# Shaping a nanobody against an mRNA interferase

A glutamate wedged between a lysine and an arginine marks our site on an mRNA interferase from an Actinomycetota bacterium. Our binder is a nanobody. Every structure and outcome here comes from a computer model of the interface, so binding is predicted, never measured.

The target sequence: MTRYGAARPARPDKVERGQIWIVDFEPVLGKEMNKERPALVLSYDILNSSGWRLATVIPFSTKRMEGNELRLEVRPPLGGLRETSFAVCDYLRTISQARLMSYLGRLPAGLISEIGERVRISLEI

The starting nanobody: DVQLQESGGGLVQAGGSLRLSCAASGSISKLWVSGWWRQAPGKEREFVARIVSNGGTDLADSVKGRFTISIDSAENTLALQMNRLKPEDTAVYYCFANNDDKYWGQGTQVTVSS

A model of the two together, with the target as the first chain:
Amino acid sequence: MTRYGAARPARPDKVERGQIWIVDFEPVLGKEMNKERPALVLSYDILNSSGWRLATVIPFSTKRMEGNELRLEVRPPLGGLRETSFAVCDYLRTISQARLMSYLGRLPAGLISEIGERVRISLEI
Amino acid sequence: DVQLQESGGGLVQAGGSLRLSCAASGSISKLWVSGWWRQAPGKEREFVARIVSNGGTDLADSVKGRFTISIDSAENTLALQMNRLKPEDTAVYYCFANNDDKYWGQGTQVTVSS
């Protein structure tokens, strides 16, 4: 529903850079990012469309870390998020697309660029 | 901390319908994911359905076309409408929800007789 309510986004036919999905990160070890949570597809579309069915994603957390410049705040309704969330840019992970559960929406290009900057910083590139 | 409580389970004949409800003590609309898992005797817990906060849904292949999941934000409840029930749907159904923490209900028994 409907004319005045928030519509559910249709599941896209293909995985593309900028999409946010609920992702199943289990199993994990130690301090790896766990659980089902939102994540941004950051990998470029040549990788996303390859026969290997992989994607590199950036997970979100609801927890602010004071002084941690590698976390980027994203406020609802951006990307289909309903709660202020933080892109945890140093927790990038290449995963099977089979881990992508439900499509939430697409993040604006400016925020994708800011996340990319933080990934470059975290990797000294 | 969110507490979840299921209701609506019971005994039903094959082909029948049941509607499960899950009441939440905290705001369910702020959680990333809510949904249902089930566990048949002697089997591991298996995924049934999930709904994300913006209304997107995902259902297990075994229940697609028969089950529907929804959230009523005003009543702060999660629902599972189960139609055309089969004996293999017999299980304890658990409501779940999560953000950085994962929360489970106590379970409600659904029994489908032939």
């Amino acid at each position: 529903m409907t004319r005045y309510g928030a519509a559910r986004p249709a599941r896209p036919d293909k995985v593309e850079r900028g999409q946010i999905w609920i992702v199943d990160f289990e199993p994990v070890l130690g301090k790896e990012m766990n659980k089902e949570r939102p994540a941004l597809v950051l990998s470029y579309d040549i990788l996303n469309s390859s026969g290997w069915r992989l994607a590199t994603v950036i997970p979100f957390s609801t927890k602010r870390m004071e002084g941690n410049e590698l976390r980027l705040e994203v406020r609802p309704p951006l990307g289909g998020l309903r709660e202020t969330s933080f892109a945890v840019c140093d927790y990038l992970r290449t995963i099977s697309q089979a881990r992508l559960m439900s499509y939430l929406g697409r993040l604006p290009a400016g925020l994708i660029s800011e996340i990319g900057e933080r990934v470059r910083i975290s990797l000294e590139i | 901390d969110v507490q979840l409580q299921e209701s609506g389970g019971g005994l039903v004949q094959a082909g029948g319908s049941l509607r499960l409800s899950c009441a939440a003590s905290g705001s369910i609309s702020k959680l990333w994911v809510s949904g249902w898992w089930r566990q048949a005797p002697g089997k591991e817990r298996e995924f049934v359905a999930r709904i994300v906060s913006n209304g997107g849904t995902d259902l297990a292949d075994s229940v697609k076309g028969r089950f529907t999941i929804s959230i009523d934000s005003a009543e702060n409840t999660l629902a599972l409408q189960m139609n055309r029930l089969k004996p293999e749907d017999t299980a304890v159904y658990y409501c779940f929800a999560n953000n950085d923490d994962k929360y489970w209900g106590q379970g409600t028994q659904v029994t489908v007789s032939s």

We number sequentially along each chain, without antibody numbering conventions. Each design makes replacements in the nanobody and is compared with the reference, our best design so far.

At the outset, the nanobody's CDR1 loop rests Trp32 on target Arg37 and Pro38. CDR2 lies over target Ile22, Ser102 and Leu104, while CDR3 meets target Lys35 to Arg37 and Ser61 to Lys63.

## 1. Positions 29 and 55

Changing serine 29 to lysine and glycine 55 to proline is predicted to weaken binding. In the reference, Ser29 in CDR1 grazes target Arg82, and the Gly55 backbone in CDR2 hydrogen-bonds to target Arg8. The new design has no reliable pose. Lysine might repel the arginine, or proline might distort the loop, but we cannot separate them.

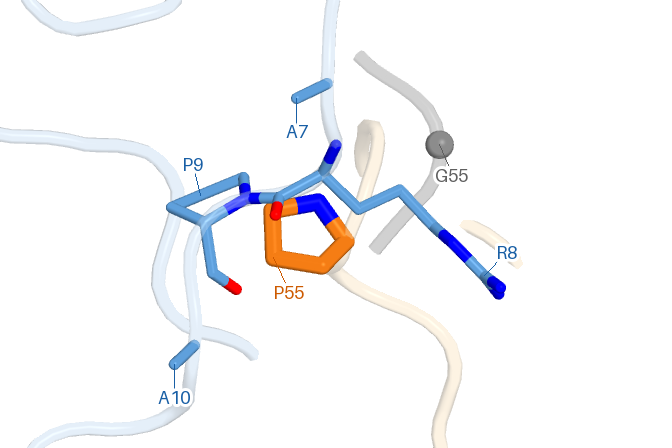
Glycine 55 to proline, overlaid on the earlier pose near target Arg8 and Pro9, with the old side chain gray, the new one orange and target residues blue. Throughout, dashed lines are the polar contacts of just the one model drawn; the discussion ignores those that don't recur across predictions.

## 2. Position 32

With tryptophan 32 to alanine, predicted binding is weaker. The tryptophan lies against target Arg37, Pro38, Ser61 and Thr62, whereas the alanine design cannot be placed with confidence. A methyl group probably leaves too much of that surface uncovered.

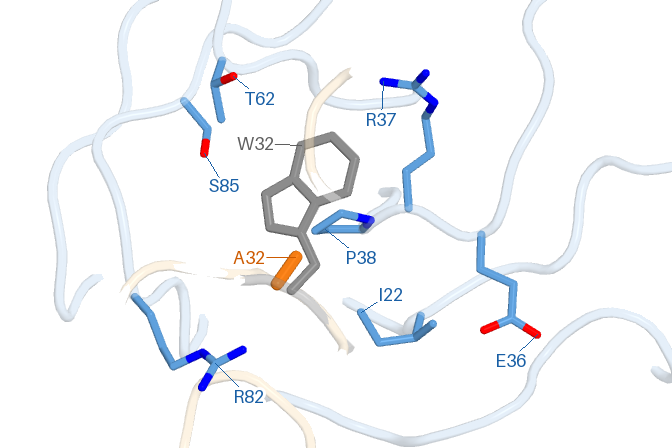
Tryptophan 32 to alanine, beside target Arg37, Pro38 and Thr62.

## 3. Position 52

Valine 52 to methionine is predicted to strengthen binding. This CDR2 side chain still touches target Ile22 and Ser102 but trades Leu104 for Met101, a contact the nanobody's Arg50 gives up. A longer, flexible chain may fit this largely nonpolar patch better. In CDR3, Asp101 and Lys102 also gain salt bridges to target Lys63 and Glu36, respectively. This becomes the reference.

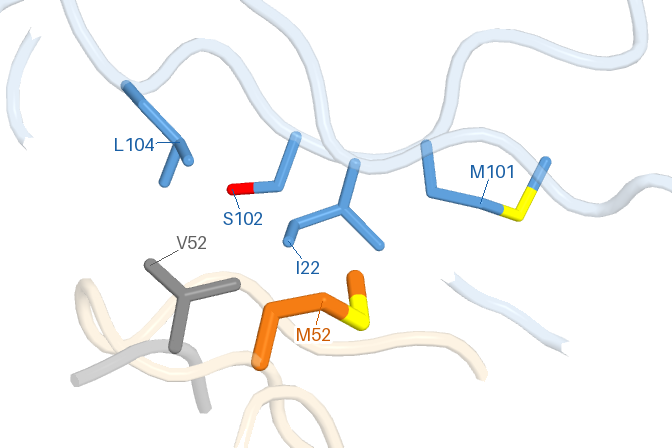
Valine 52 to methionine, among target Ile22, Met101, Ser102 and Leu104.

## 4. Position 50

Predicted binding is much weaker after arginine 50 to glutamine. The CDR2 arginine forms salt bridges with target Asp24 and Glu36, and without it no dependable pose emerges. Glutamine, shorter and neutral, presumably cannot satisfy these acids.

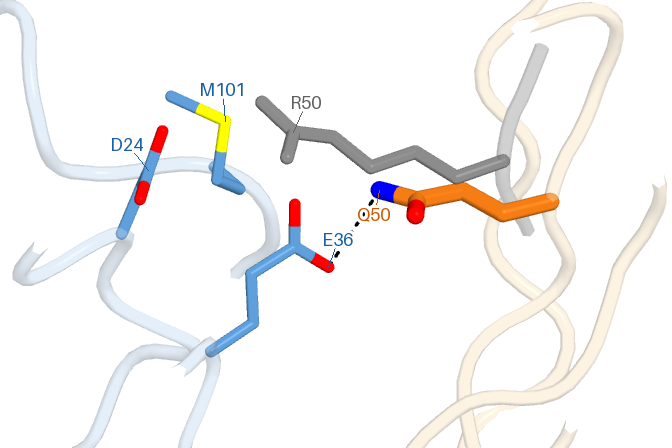
Arginine 50 to glutamine, near target Asp24, Glu36 and Met101.

## 5. Positions 53 and 102

Serine 53 to aspartate, together with lysine 102 to glutamate, is predicted to weaken binding. In the reference, the Ser53 backbone hydrogen-bonds to target Arg82, while Lys102 leans on target Lys35 and pairs with Glu36. The new pose is uncertain. Reversing a charge beside Glu36 could be costly, but either replacement may be responsible.

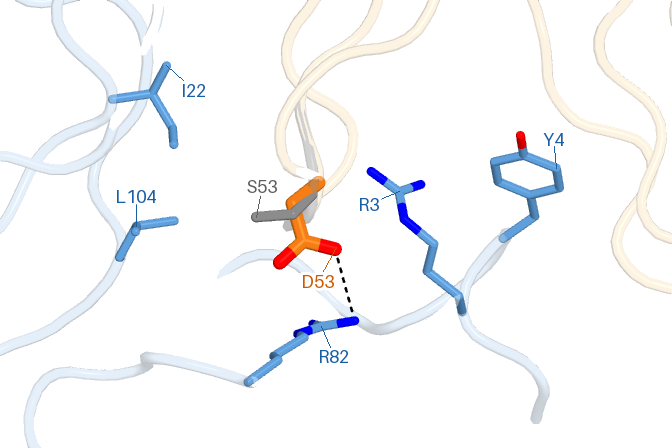
Serine 53 to aspartate, near target Tyr4, Arg82 and Leu104.

## 6. Position 100

For aspartate 100 to threonine, predicted binding is weaker. This CDR3 aspartate forms a salt bridge with target Arg37, hydrogen-bonds to Ser61, Thr62 and, through its backbone, Lys35, and touches Lys63. Threonine preserves the hydrogen bonds but loses the salt bridge, suggesting that the charge itself matters.

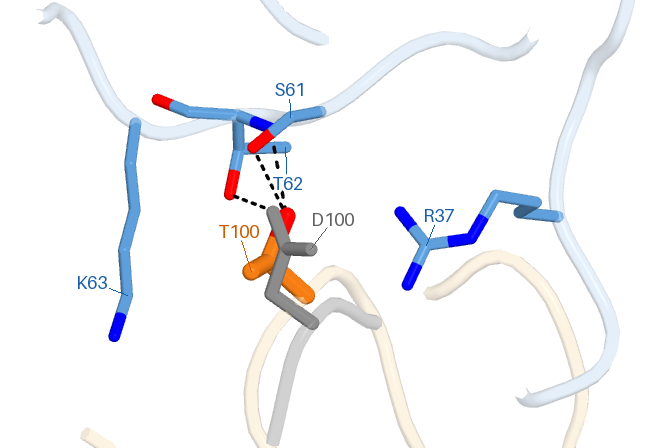
Aspartate 100 to threonine, among target Arg37, Ser61, Thr62 and Lys63.

## 7. Position 100

Aspartate 100 to glycine is predicted to weaken binding greatly. The side chain that engages target Arg37, Ser61 and Thr62 is gone, and the model finds no convincing arrangement. Set beside threonine, this suggests that both charge and hydrogen bonding contribute, though a looser loop may also play a part.

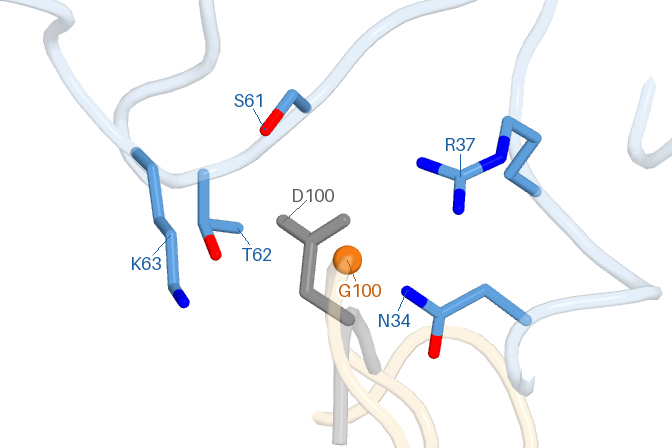
Aspartate 100 to glycine, beside target Arg37, Ser61, Thr62 and Lys63.

## 8. Position 56

Glycine 56 to threonine leaves predicted binding about the same. The CDR2 glycine only brushes target Arg8 and Ser102. Threonine rests against that serine and hydrogen-bonds to it, apparently for little net benefit, so we keep the reference.

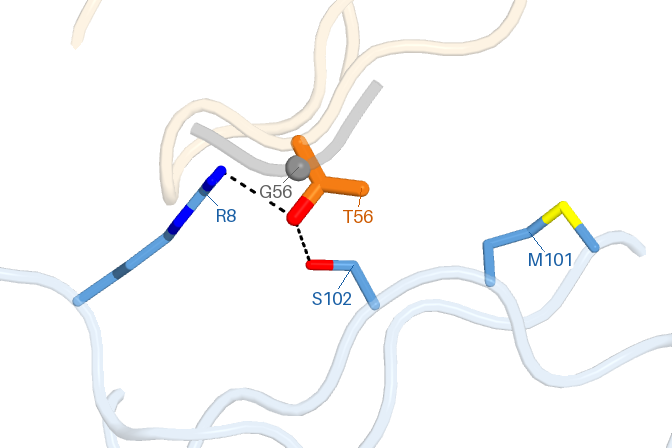
Glycine 56 to threonine, near target Arg8, Met101 and Ser102.

## 9. Position 56

With glycine 56 to aspartate, predicted binding is stronger. Aspartate engages target Ser102 as threonine does and adds a salt bridge to Arg8, the likely source of the difference. Meanwhile, the nanobody's Arg50 regains target Met101 and lets go of Asp24. We adopt this design as the reference.

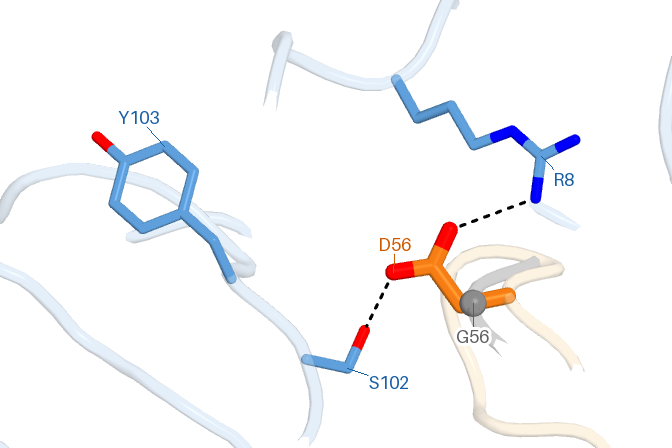
Glycine 56 to aspartate, beside target Arg8, Ser102 and Tyr103.

## 10. Position 32

Tryptophan 32 to tyrosine is predicted to weaken binding. The smaller ring still meets target Arg37, Pro38 and Thr62 but misses Ser61, and new contacts from the nanobody's Asp100 to target Thr62 and Lys63 do not compensate. Taken with alanine, this suggests that the surface suits tryptophan's full breadth.

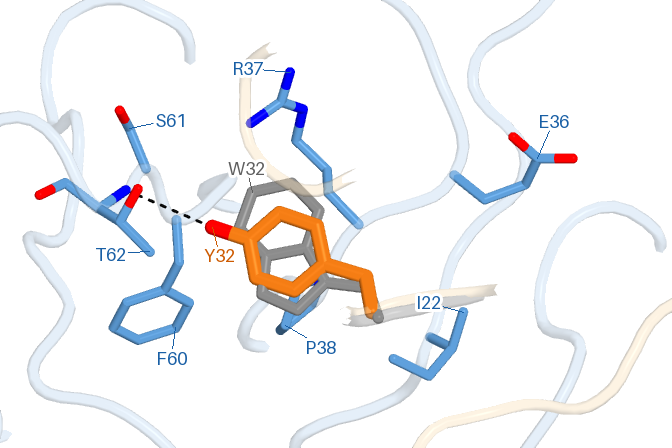
Tryptophan 32 to tyrosine, among target Arg37, Pro38, Ser61 and Thr62.

## 11. Position 56

Predicted binding is essentially unchanged by aspartate 56 to glutamate. The longer acid retains target Arg8 and Ser102 and also pairs with Arg11. However, the nanobody's Met52 loses target Met101, and its Gly55 loses the backbone bond to Arg8. Gains and losses may cancel, and aspartate stays.

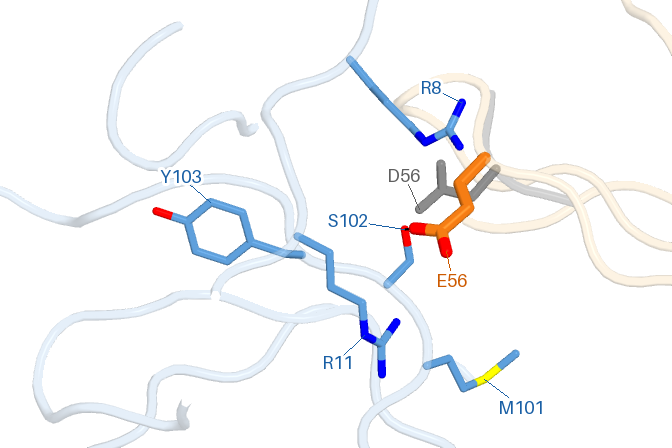
Aspartate 56 to glutamate, near target Arg8, Arg11 and Ser102.

## 12. Position 99

Asparagine 99 to aspartate makes no real difference to predicted binding. The CDR3 asparagine skims target Lys35 and Thr62, and aspartate skims only the lysine. With no salt bridge formed, the charge seems to go unused. The reference stands.

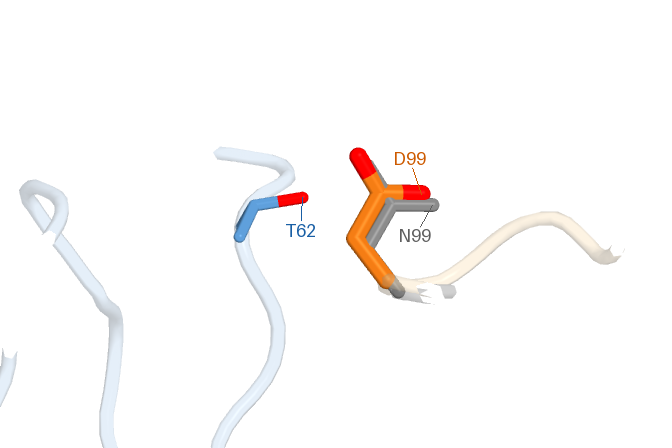
Asparagine 99 to aspartate, beside target Thr62.

## 13. Position 98

Asparagine 98 to histidine is predicted to strengthen binding. In CDR3, asparagine hydrogen-bonds to the backbone of target Glu36. Histidine hydrogen-bonds to the glutamate and lies against both it and Lys35, so a polar ring may help by adding packing.

Elsewhere, the nanobody's Asn99 engages target Thr62 and Glu83, and its Lys30 meets target Arg82, while its Val33 and Lys102 lose their contacts with Glu36. This is our new reference.

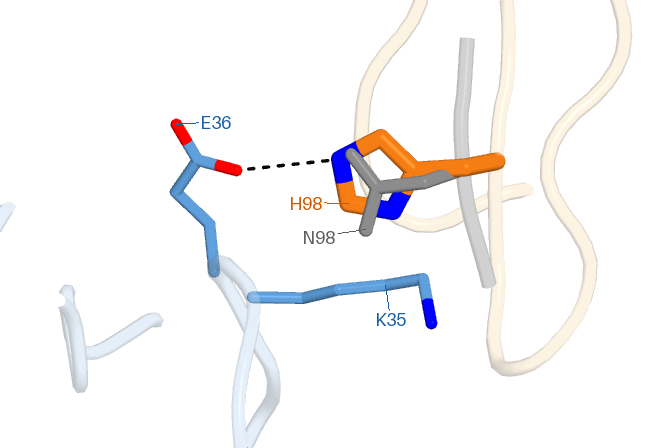
Asparagine 98 to histidine, beside target Lys35 and Glu36.

## 14. Position 53

After serine 53 to threonine, predicted binding holds about level. The backbone bond to target Arg82 survives, and threonine additionally touches Leu104. The extra methyl group seems tolerated without adding much, and we retain serine.

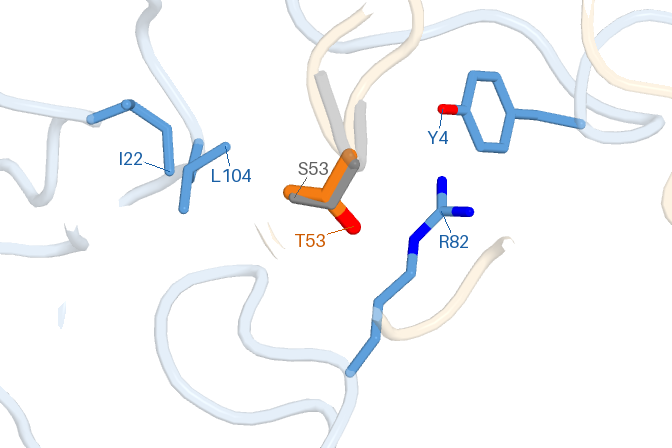
Serine 53 to threonine, near target Tyr4, Arg82 and Leu104.

## 15. Position 29

Serine 29 to threonine has little effect on predicted binding. Either residue makes only glancing contact with target Arg82, as we might expect at the rim of an interface. We keep the reference.

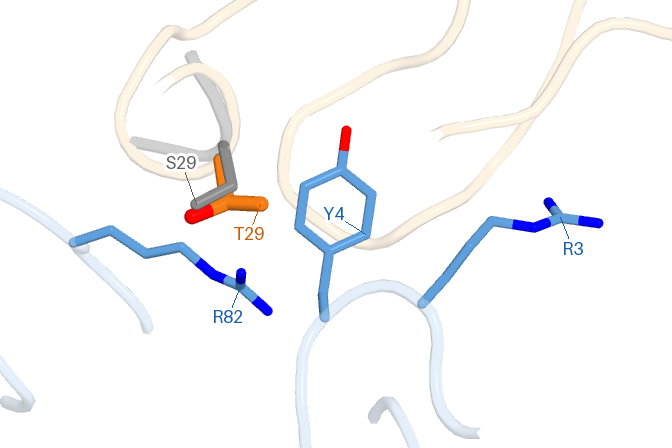
Serine 29 to threonine, near target Arg3, Tyr4 and Arg82.

## 16. Positions 51 and 102

With isoleucine 51 to tryptophan and lysine 102 to glutamate, predicted binding is stronger. Ile51 in CDR2 has no lasting target contact, whereas tryptophan reaches target Tyr4. Glutamate stays against target Lys35 and adds a salt bridge to it, although the nanobody's Asp100 loses its backbone bond there.

Either replacement, or both, could explain the gain. The same glutamate appears in design 5, but with a different partner replacement, and there it removes a salt bridge to target Glu36 that the present reference already lacks. We carry both replacements forward.

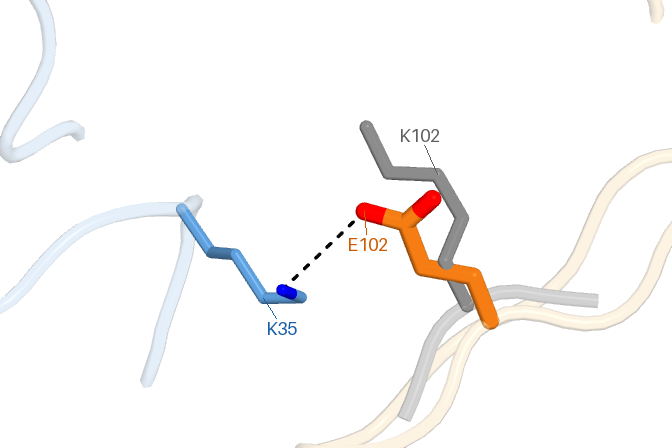
Lysine 102 to glutamate, beside target Lys35.

## What this target wants

Design 16 is the best overall, with a confidently modelled interface and much stronger predicted binding than the start. It carries the new Trp51, Met52, Asp56, His98 and Glu102.

Its sequence: DVQLQESGGGLVQAGGSLRLSCAASGSISKLWVSGWWRQAPGKEREFVARWMSNGDTDLADSVKGRFTISIDSAENTLALQMNRLKPEDTAVYYCFAHNDDEYWGQGTQVTVSS

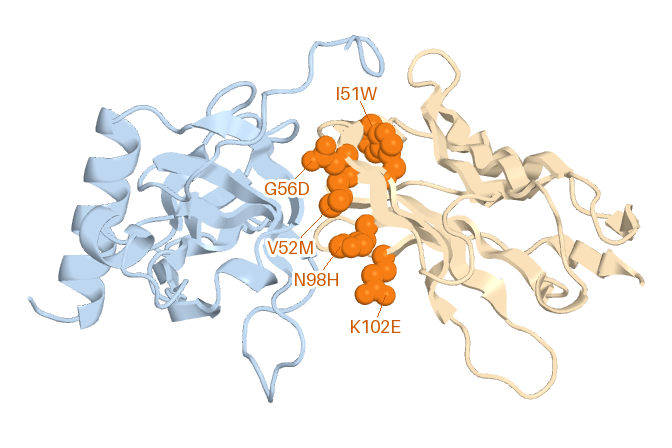
The final complex, with the target pale blue, the nanobody pale orange and side chains that differ from the start as orange spheres.

The predictions favor keeping a core of nanobody residues: a broad tryptophan at 32 over target Arg37 and Pro38, an arginine at 50 facing target Glu36, and an aspartate at 100 engaging target Arg37, Ser61 and Thr62.

Around that core, they favor methionine at 52 on target Ile22 and Met101, either acid at 56 beside target Arg8, and histidine at 98 against target Lys35 and Glu36. Tryptophan at 51 and glutamate at 102, facing target Tyr4 and Lys35, are supported only as a pair. Conservative replacements at 29, 53 and 99 make little difference.

They argue against shrinking the ring at 32, removing the charge at 50 or 100, and combining Lys29 with Pro55 or Asp53 with Glu102. An added contact alone may achieve little, so judge each by the chemistry of its target partner and by what is lost elsewhere.